# Single substitutions in a minibinder against a Megasphaera outer membrane protein

Target, an outer membrane protein from Megasphaera or one domain of it: MKLKKQLASLAVMGMMSLVAASSAFASGVGYVNFDTLVQSHKDFPKVSAQMQAAVKDANEQFAKKAPKMKTDQERQNLGRELAQNLSKLENKLIVPIEKDVVSKVDQVRKDKGLDCIVAQGAIISGNENATDETEAVKALLK

Starting minibinder, 77 residues: STEEARRVLEELKELKEEVERAVRKGAGPLAFIPFLVKATLLSFPVYMVVRSEEDEELKRKLREELEKSFKLIEKLR

Predicted structure:
């Protein structure tokens, strides 16, 4: 009788501990605003300045060279080359930031025991069950 | 050609609409970069068509729409 009562009490305590532990470490879904994270990266201001300078340089090169060219085809080729160079530079400068953001998102996922973290707006249903992890990740990007 | 100038004008209007949508959605400095590049890419065709086009109203519209696009893009900076 006393032993059965103690076992029931331990089972209830164990169930409450498992429920509390499950609630404290419950797997779940997080989300982030990815664009906000990229913009918060320590290197983003430098990349933005580099892109603005490259755009200025492309405009200056076109303004200087295009009037001196003999044909509209040559001018069009210059414009296309400058455009391709700007696009390549944008990708070269942004991709390392995006990769670092993904790495920090994954670190927060692991630290908080989440199953996944998705882009904001990707959740069609159950938004109230997902946690916004944007600020947690943002703290790692400074 | 006038046909090409009208096509470039349509592309400028489409860019402006894209930037307006981005601003309404609360886009910020990350969106500034690709829109700045896109507007710059369009500025070269605008130069090309304006130098050959005789329709002064069409030339004015091309310059005006290009300026509007750059001003709108600055909201994302």
């Amino acid at each position: 009788m006393k032993l059965k009562k103690q076992l029931a009490s331990l089972a209830v305590m164990g169930m409450m501990s498992l429920v509390a532990a499950s609630s404290a470490f419950a797997s779940g879904v997080g989300y982030v605003n990815f664009d906000t994270l990229v913009q918060s990266h320590k290197d983003f201001p430098k990349v933005s300045a580099q892109m603005q300078a490259a755009v200025k340089d492309a405009n200056e090169q076109f303004a200087k060279k295009a009037p001196k060219m003999k044909t509209d085809q040559e001018r069009q080729n210059l414009g296309r080359e400058l455009a391709q160079n700007l696009s390549k530079l944008e990708n070269k400068l942004i991709v390392p930031i995006e990769k670092d953001v993904v790495s920090k998102v994954d670190q927060v996922r692991k630290d908080k025991g989440l199953d996944c973290i998705v882009a904001q707006g990707a959740i069609i249903s159950g938004n109230e069950n997902a946690t916004d992890e944007t600020e947690a990740v943002k703290a790692l990007l400074k | 050609s006038t046909e090409e100038a009208r096509r470039v004008l349509e592309e400028l209007k489409e860019l402006k609409e894209e930037v307006e949508r981005a601003v309404r959605k609360g886009a910020g400095p990350l969106a500034f970069i690709p829109f700045l590049v896109k507007a710059t890419l369009l500025s070269f065709p605008v130069y090309m068509v304006v130098r050959s086009e005789e329709d002064e109203e069409l030339k004015r519209k091309l310059r005006e729409e290009l300026e509007k696009s750059f001003k709108l893009i600055e909201k994302l900076r």

The site lay on a helical face of the target, with the binder's second helix running along it. At one end, binder P29, L30 and I33 gathered around target F44. In the middle, binder L36 and T40 met target V55. Farther along, binder F44 and Y47 rested on target F62, and binder M48 and R51 reached the charged target residues D72 and R75.

All structures and binding effects described here came from computational prediction, not from laboratory measurement. Each step made one substitution in the template, meaning the best design up to that point, and was compared with it.

## Step 1: I to E at position 33

Binder I33, in the second helix, lay against target F44, S48, M51 and E90. With glutamate there, the modelled binder appeared to hold the target far less tightly, and the template was retained. The variant could not be placed reliably. A carboxylate probably suited neither the nonpolar side chains nor the negative charge of target E90.

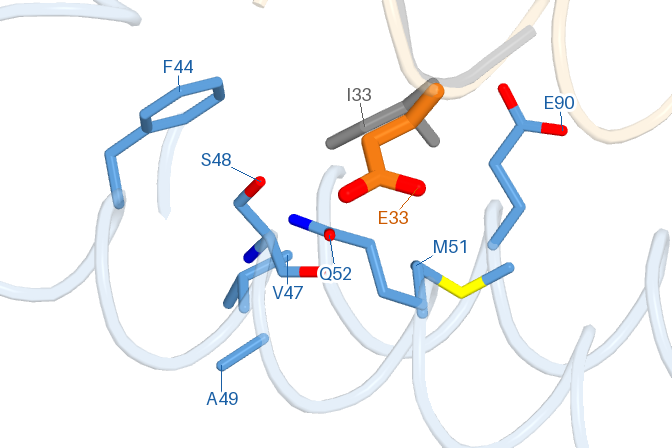
I to E at position 33, overlaid on the template's pose, with the old side chain gray, the new one orange and target residues, including F44, M51 and E90, blue. Here and below, any dashes link polar atoms that lie close in one sampled model; some don't hold up in repeat predictions, and the text doesn't count them.

## Step 2: L to V at position 36

Binder L36, a turn farther along, contacted target Q52 and V55. Per the model, binding moved sharply downward with valine, which was discarded. No dependable complex emerged. Valine is shorter and less favorable in helices, so it may have both fallen short of the target and unsettled the binding helix.

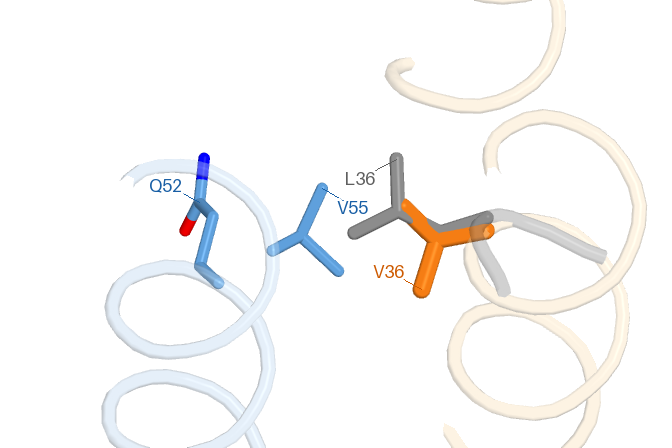
L to V at position 36, beside target Q52 and V55.

## Step 3: G to Q at position 28

Binder G28, in the loop before the second helix, only grazed target Q39. Under the substitution, the interface was predicted to become much weaker, so glycine stayed. The variant's position on the target was uncertain. Glycine permits backbone angles that other residues resist, and this turn may have needed them to position binder P29 and L30.

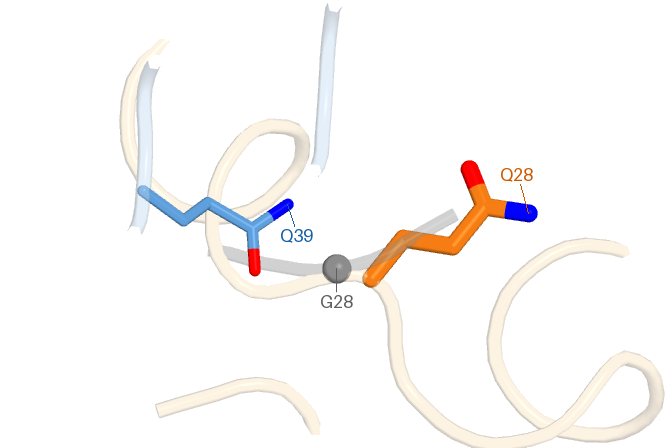
G to Q at position 28, near target Q39.

## Step 4: L to N at position 36

Asparagine replaced the binder leucine that lay on target Q52 and V55. Relative to the template, this variant was expected to bind far worse, and it was set aside. It had no reliable binding geometry. Since a polar residue and a smaller nonpolar one both fared poorly, leucine's reach and hydrophobicity may have mattered together.

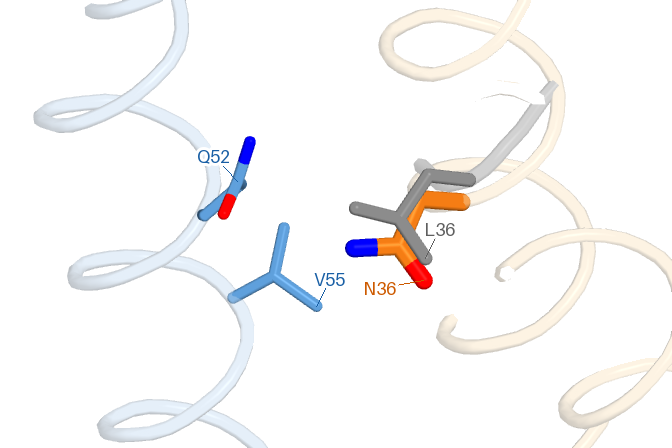
L to N at position 36, with target Q52 and V55.

## Step 5: F to H at position 44

Binder F44, in the second helix, sat against target F62, G79 and L82. The change to histidine greatly decreased predicted affinity and was not kept. The model gave no trustworthy arrangement of the chains. A smaller, more polar ring was probably a poor match for this hydrophobic patch.

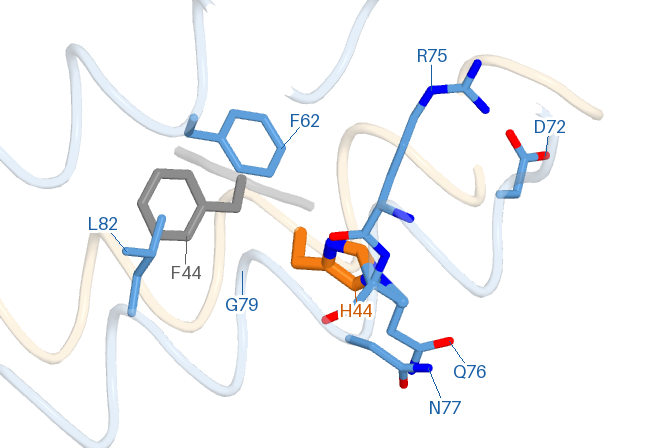
F to H at position 44, among target residues including F62, G79 and L82.

## Step 6: L to F at position 41

Binder L41, midway along the second helix, touched target A83. Computed affinity following the substitution fell far below the template's, and leucine remained. With no reliable complex to inspect, one plausible explanation was that the larger, rigid ring could not fit so close to the target helix.

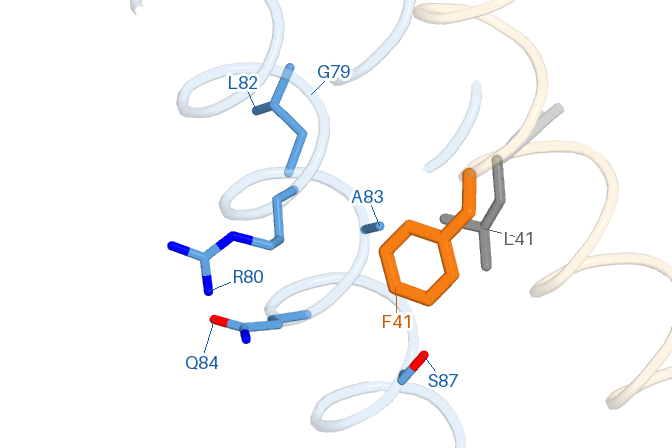
L to F at position 41, overlaid on the template's pose near target G79, A83 and S87.

## Step 7: V to D at position 37

Binder V37, in the second helix, made only glancing contact with target M51, V55, L86 and E90. With aspartate, the binder was predicted to bind much less tightly, leaving the template unchanged. Its placement was unresolved. Burying a charge among nonpolar residues and near target E90 was probably costly, as was losing valine's nonpolar bulk.

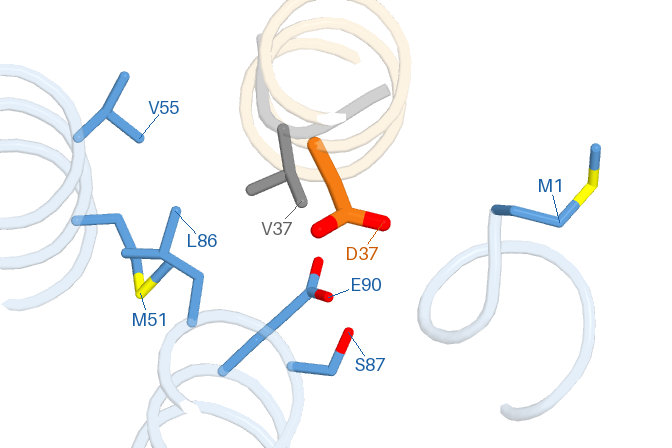
V to D at position 37, with target M51, V55, L86 and E90.

## Step 8: M to V at position 48

Binder M48, late in the second helix, leaned on target D72 and R75. Modelled binding moved upward with valine, and this variant became the template. V48 kept those partners and added target Q76, while binder F44 gained contact with target A58. A compact side chain may have let the helices settle together better than flexible methionine did.

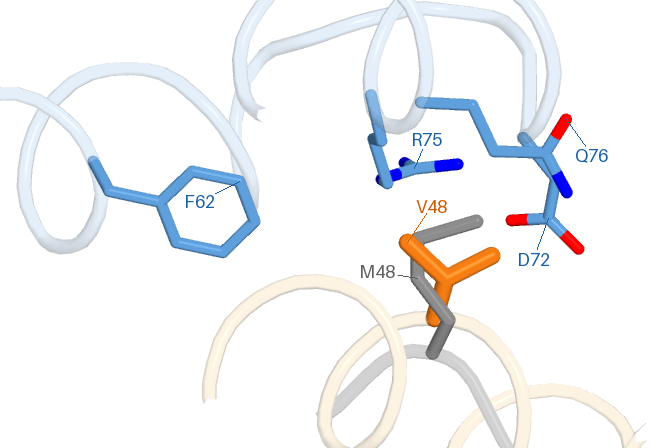
M to V at position 48, with target F62, D72, R75 and Q76.

## Step 9: F to K at position 44

Binder F44 now contacted target A58, F62, G79 and L82. With lysine, the computed interface became far weaker, and the substitution was dropped. No credible binding mode was found. Lysine's thin, charged side chain probably could not cover the nonpolar surface as the ring had.

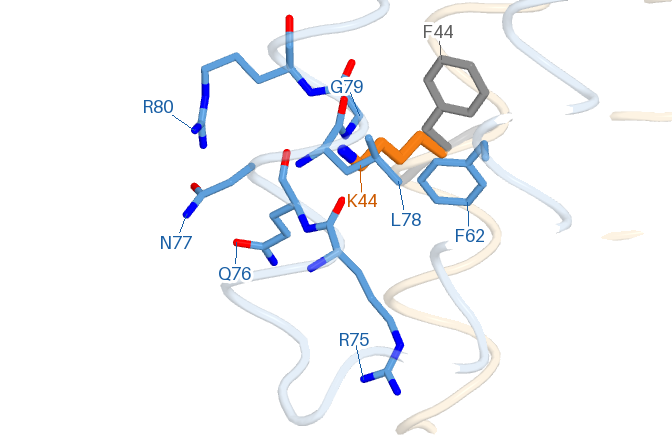
F to K at position 44, overlaid on the template's pose near target F62, R75 and G79.

## Step 10: I to V at position 33

Binder I33 still touched target F44, S48, M51 and E90. The valine variant was predicted to bind worse than the template, so isoleucine stayed. V33 retained target S48 and M51 but lost F44 and E90, and the backbone hydrogen bond from binder L30 to target Q39 disappeared. Valine likely underfilled the space, although its nonpolar character was better tolerated than glutamate's charge.

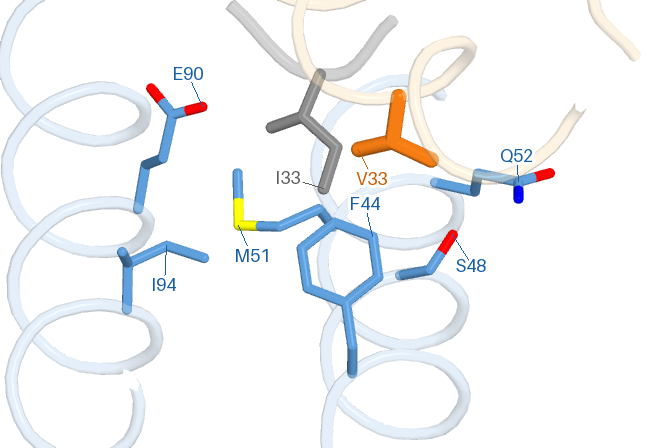
I to V at position 33, with target F44, S48, M51 and E90.

## Step 11: V to A at position 37

Alanine replaced the binder valine that lightly brushed target M51, V55, L86 and E90. The change strongly decreased modelled affinity and was rejected. The variant could not be positioned with confidence. Alanine carries no charge, so this result and the aspartate one together suggested that valine filled space the interface needed, despite its faint contacts.

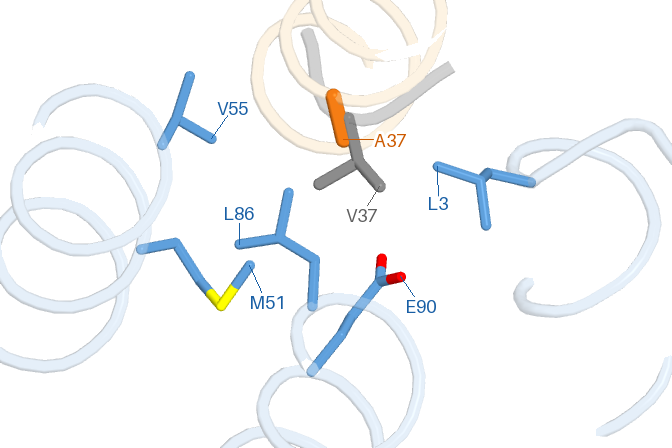
V to A at position 37, near target M51, V55, L86 and E90.

## Step 12: R to I at position 77

R77, the binder's C-terminal residue, formed a hydrogen bond with target Q52. Predicted affinity following the substitution decreased greatly, and the template kept arginine. I77 only skimmed Q52 and had no side-chain group able to hydrogen bond. A hydrophobic residue may have been unsuitable in this polar setting, though the contacts did not explain the size of the loss.

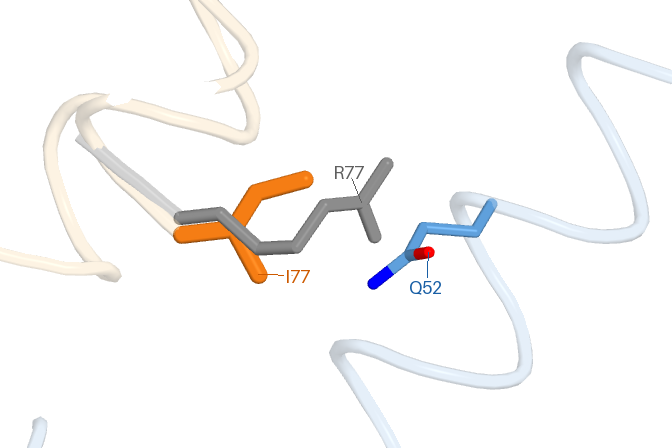
R to I at position 77, beside target Q52.

## Step 13: S to I at position 69

Binder S69, in the third helix, had no persistent contact with the target. With isoleucine, the binder appeared in the model to bind more tightly, and I69 joined V48 in the template. The new residue had no consistent target partner either, so contacts did not explain the gain. Improved packing within the binder was one possibility.

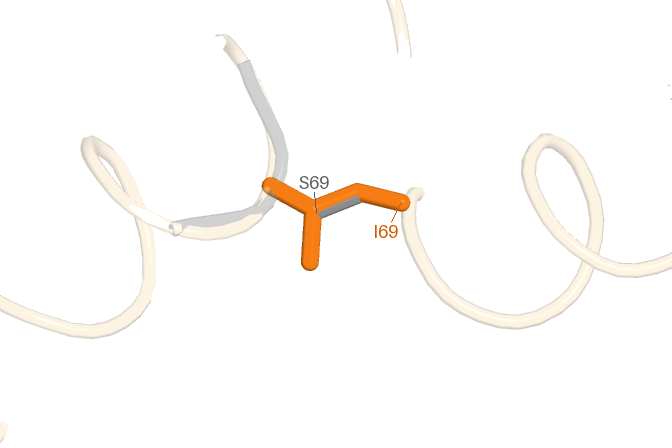
S to I at position 69, with no target residue close enough to show.

## Step 14: P to R at position 34

Binder P34, early in the second helix, made marginal contact with target E90. Per the model, binding moved upward with arginine, which was carried forward. R34 formed a salt bridge with target E98, while binder I33 exchanged its contact with target F44 for one with Q52. The charge pair may have helped, as may the removal of a helix-distorting proline; this step could not separate the two.

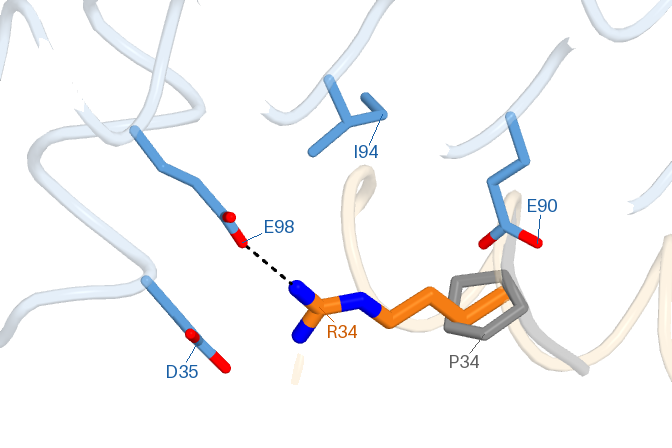
P to R at position 34, with target D35, E90, I94 and E98.

## Step 15: A to G at position 27

Binder A27, in the loop before the second helix, did not consistently touch the target. Under the substitution, the predicted interface became neither appreciably stronger nor weaker, and the template stood. G27 likewise lacked stable target contacts, suggesting that alanine's methyl group contributed little.

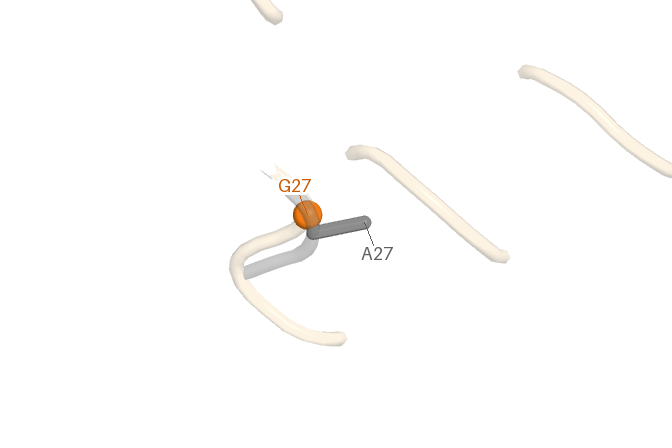
A to G at position 27, with no target residue near enough to draw.

## Step 16: F to Y at position 44

Binder F44 occupied the patch formed by target A58, F62, G79 and L82. The tyrosine variant was expected to bind about as well as the template, which kept phenylalanine. Y44 preserved contact with target F62, G79 and L82, lost A58 and hydrogen bonded to N59. The shared six-membered ring probably did most of the work, with the hydroxyl bringing no net benefit.

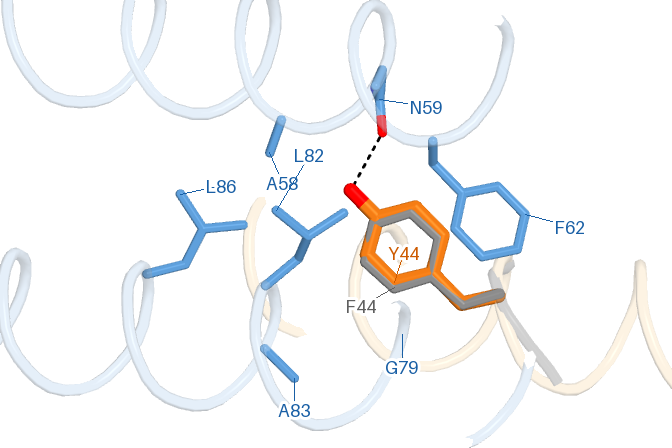
F to Y at position 44, with target A58, N59, F62, G79 and L82.

## Step 17: F to Q at position 44

Glutamine replaced the same binder ring, which lay against target A58, F62, G79 and L82. The change greatly decreased computed affinity and was not adopted. Q44 retained only target F62, and binder L41 lost a contact that it made with target L86 in the template. Alongside histidine, lysine and tyrosine, this pointed to a need for a large, mostly nonpolar ring.

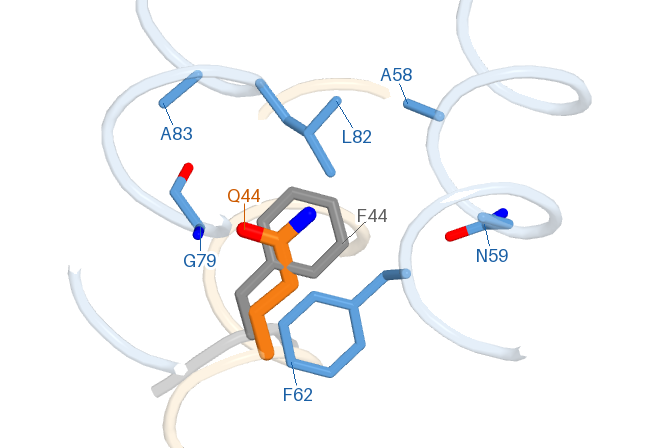
F to Q at position 44, near target A58, F62, G79 and L82.

## Step 18: R to Q at position 77

Binder R77 was still hydrogen bonded to target Q52. Predicted affinity following the change to glutamine was roughly maintained, and the template stayed as it was. Q77 made no lasting target contact, so the hydrogen bond seemed dispensable. The earlier isoleucine penalty may therefore have reflected lost polarity, although the two substitutions were made in different templates.

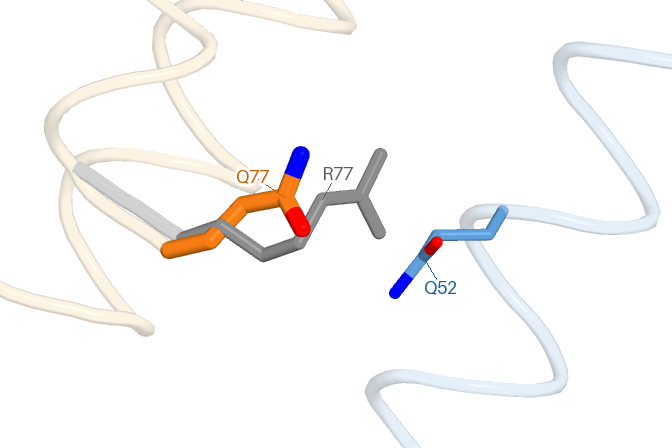
R to Q at position 77, beside target Q52.

## The resulting design and the target's preferences

The best design combined M to V at position 48, S to I at position 69 and P to R at position 34. It was predicted to bind far better than the starting design, with a confidently modelled interface.

Its sequence: STEEARRVLEELKELKEEVERAVRKGAGPLAFIRFLVKATLLSFPVYVVVRSEEDEELKRKLREELEKIFKLIEKLR

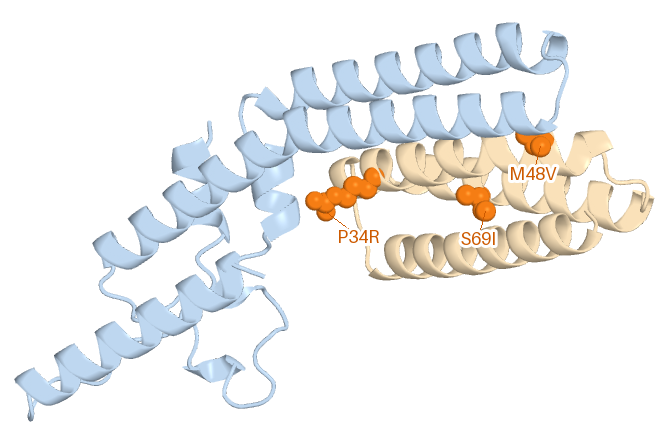
The whole final complex, with the target pale blue, the binder pale orange and the substituted binder side chains R34, V48 and I69 as orange spheres.

The predictions favored a binder whose second helix presented closely fitted nonpolar side chains. These were isoleucine at position 33 against target S48 and M51, leucine at 36 against V55, valine at 37 near M51 and L86, and leucine at 41 against A83 and L86. Binder position 44 called for phenylalanine or tyrosine on the patch around target F62. At the margins, the predictions preferred compact valine at 48 and arginine at 34, opposite target E98. Outside this helix, they favored glycine at 28, isoleucine at 69 and a polar residue at 77.

The changes to avoid, according to the model, were charge at binder positions 33, 37 or 44, smaller side chains at 33, 36 or 37, histidine or glutamine at 44, a bulky ring at 41, glutamine at 28 and isoleucine at the C terminus.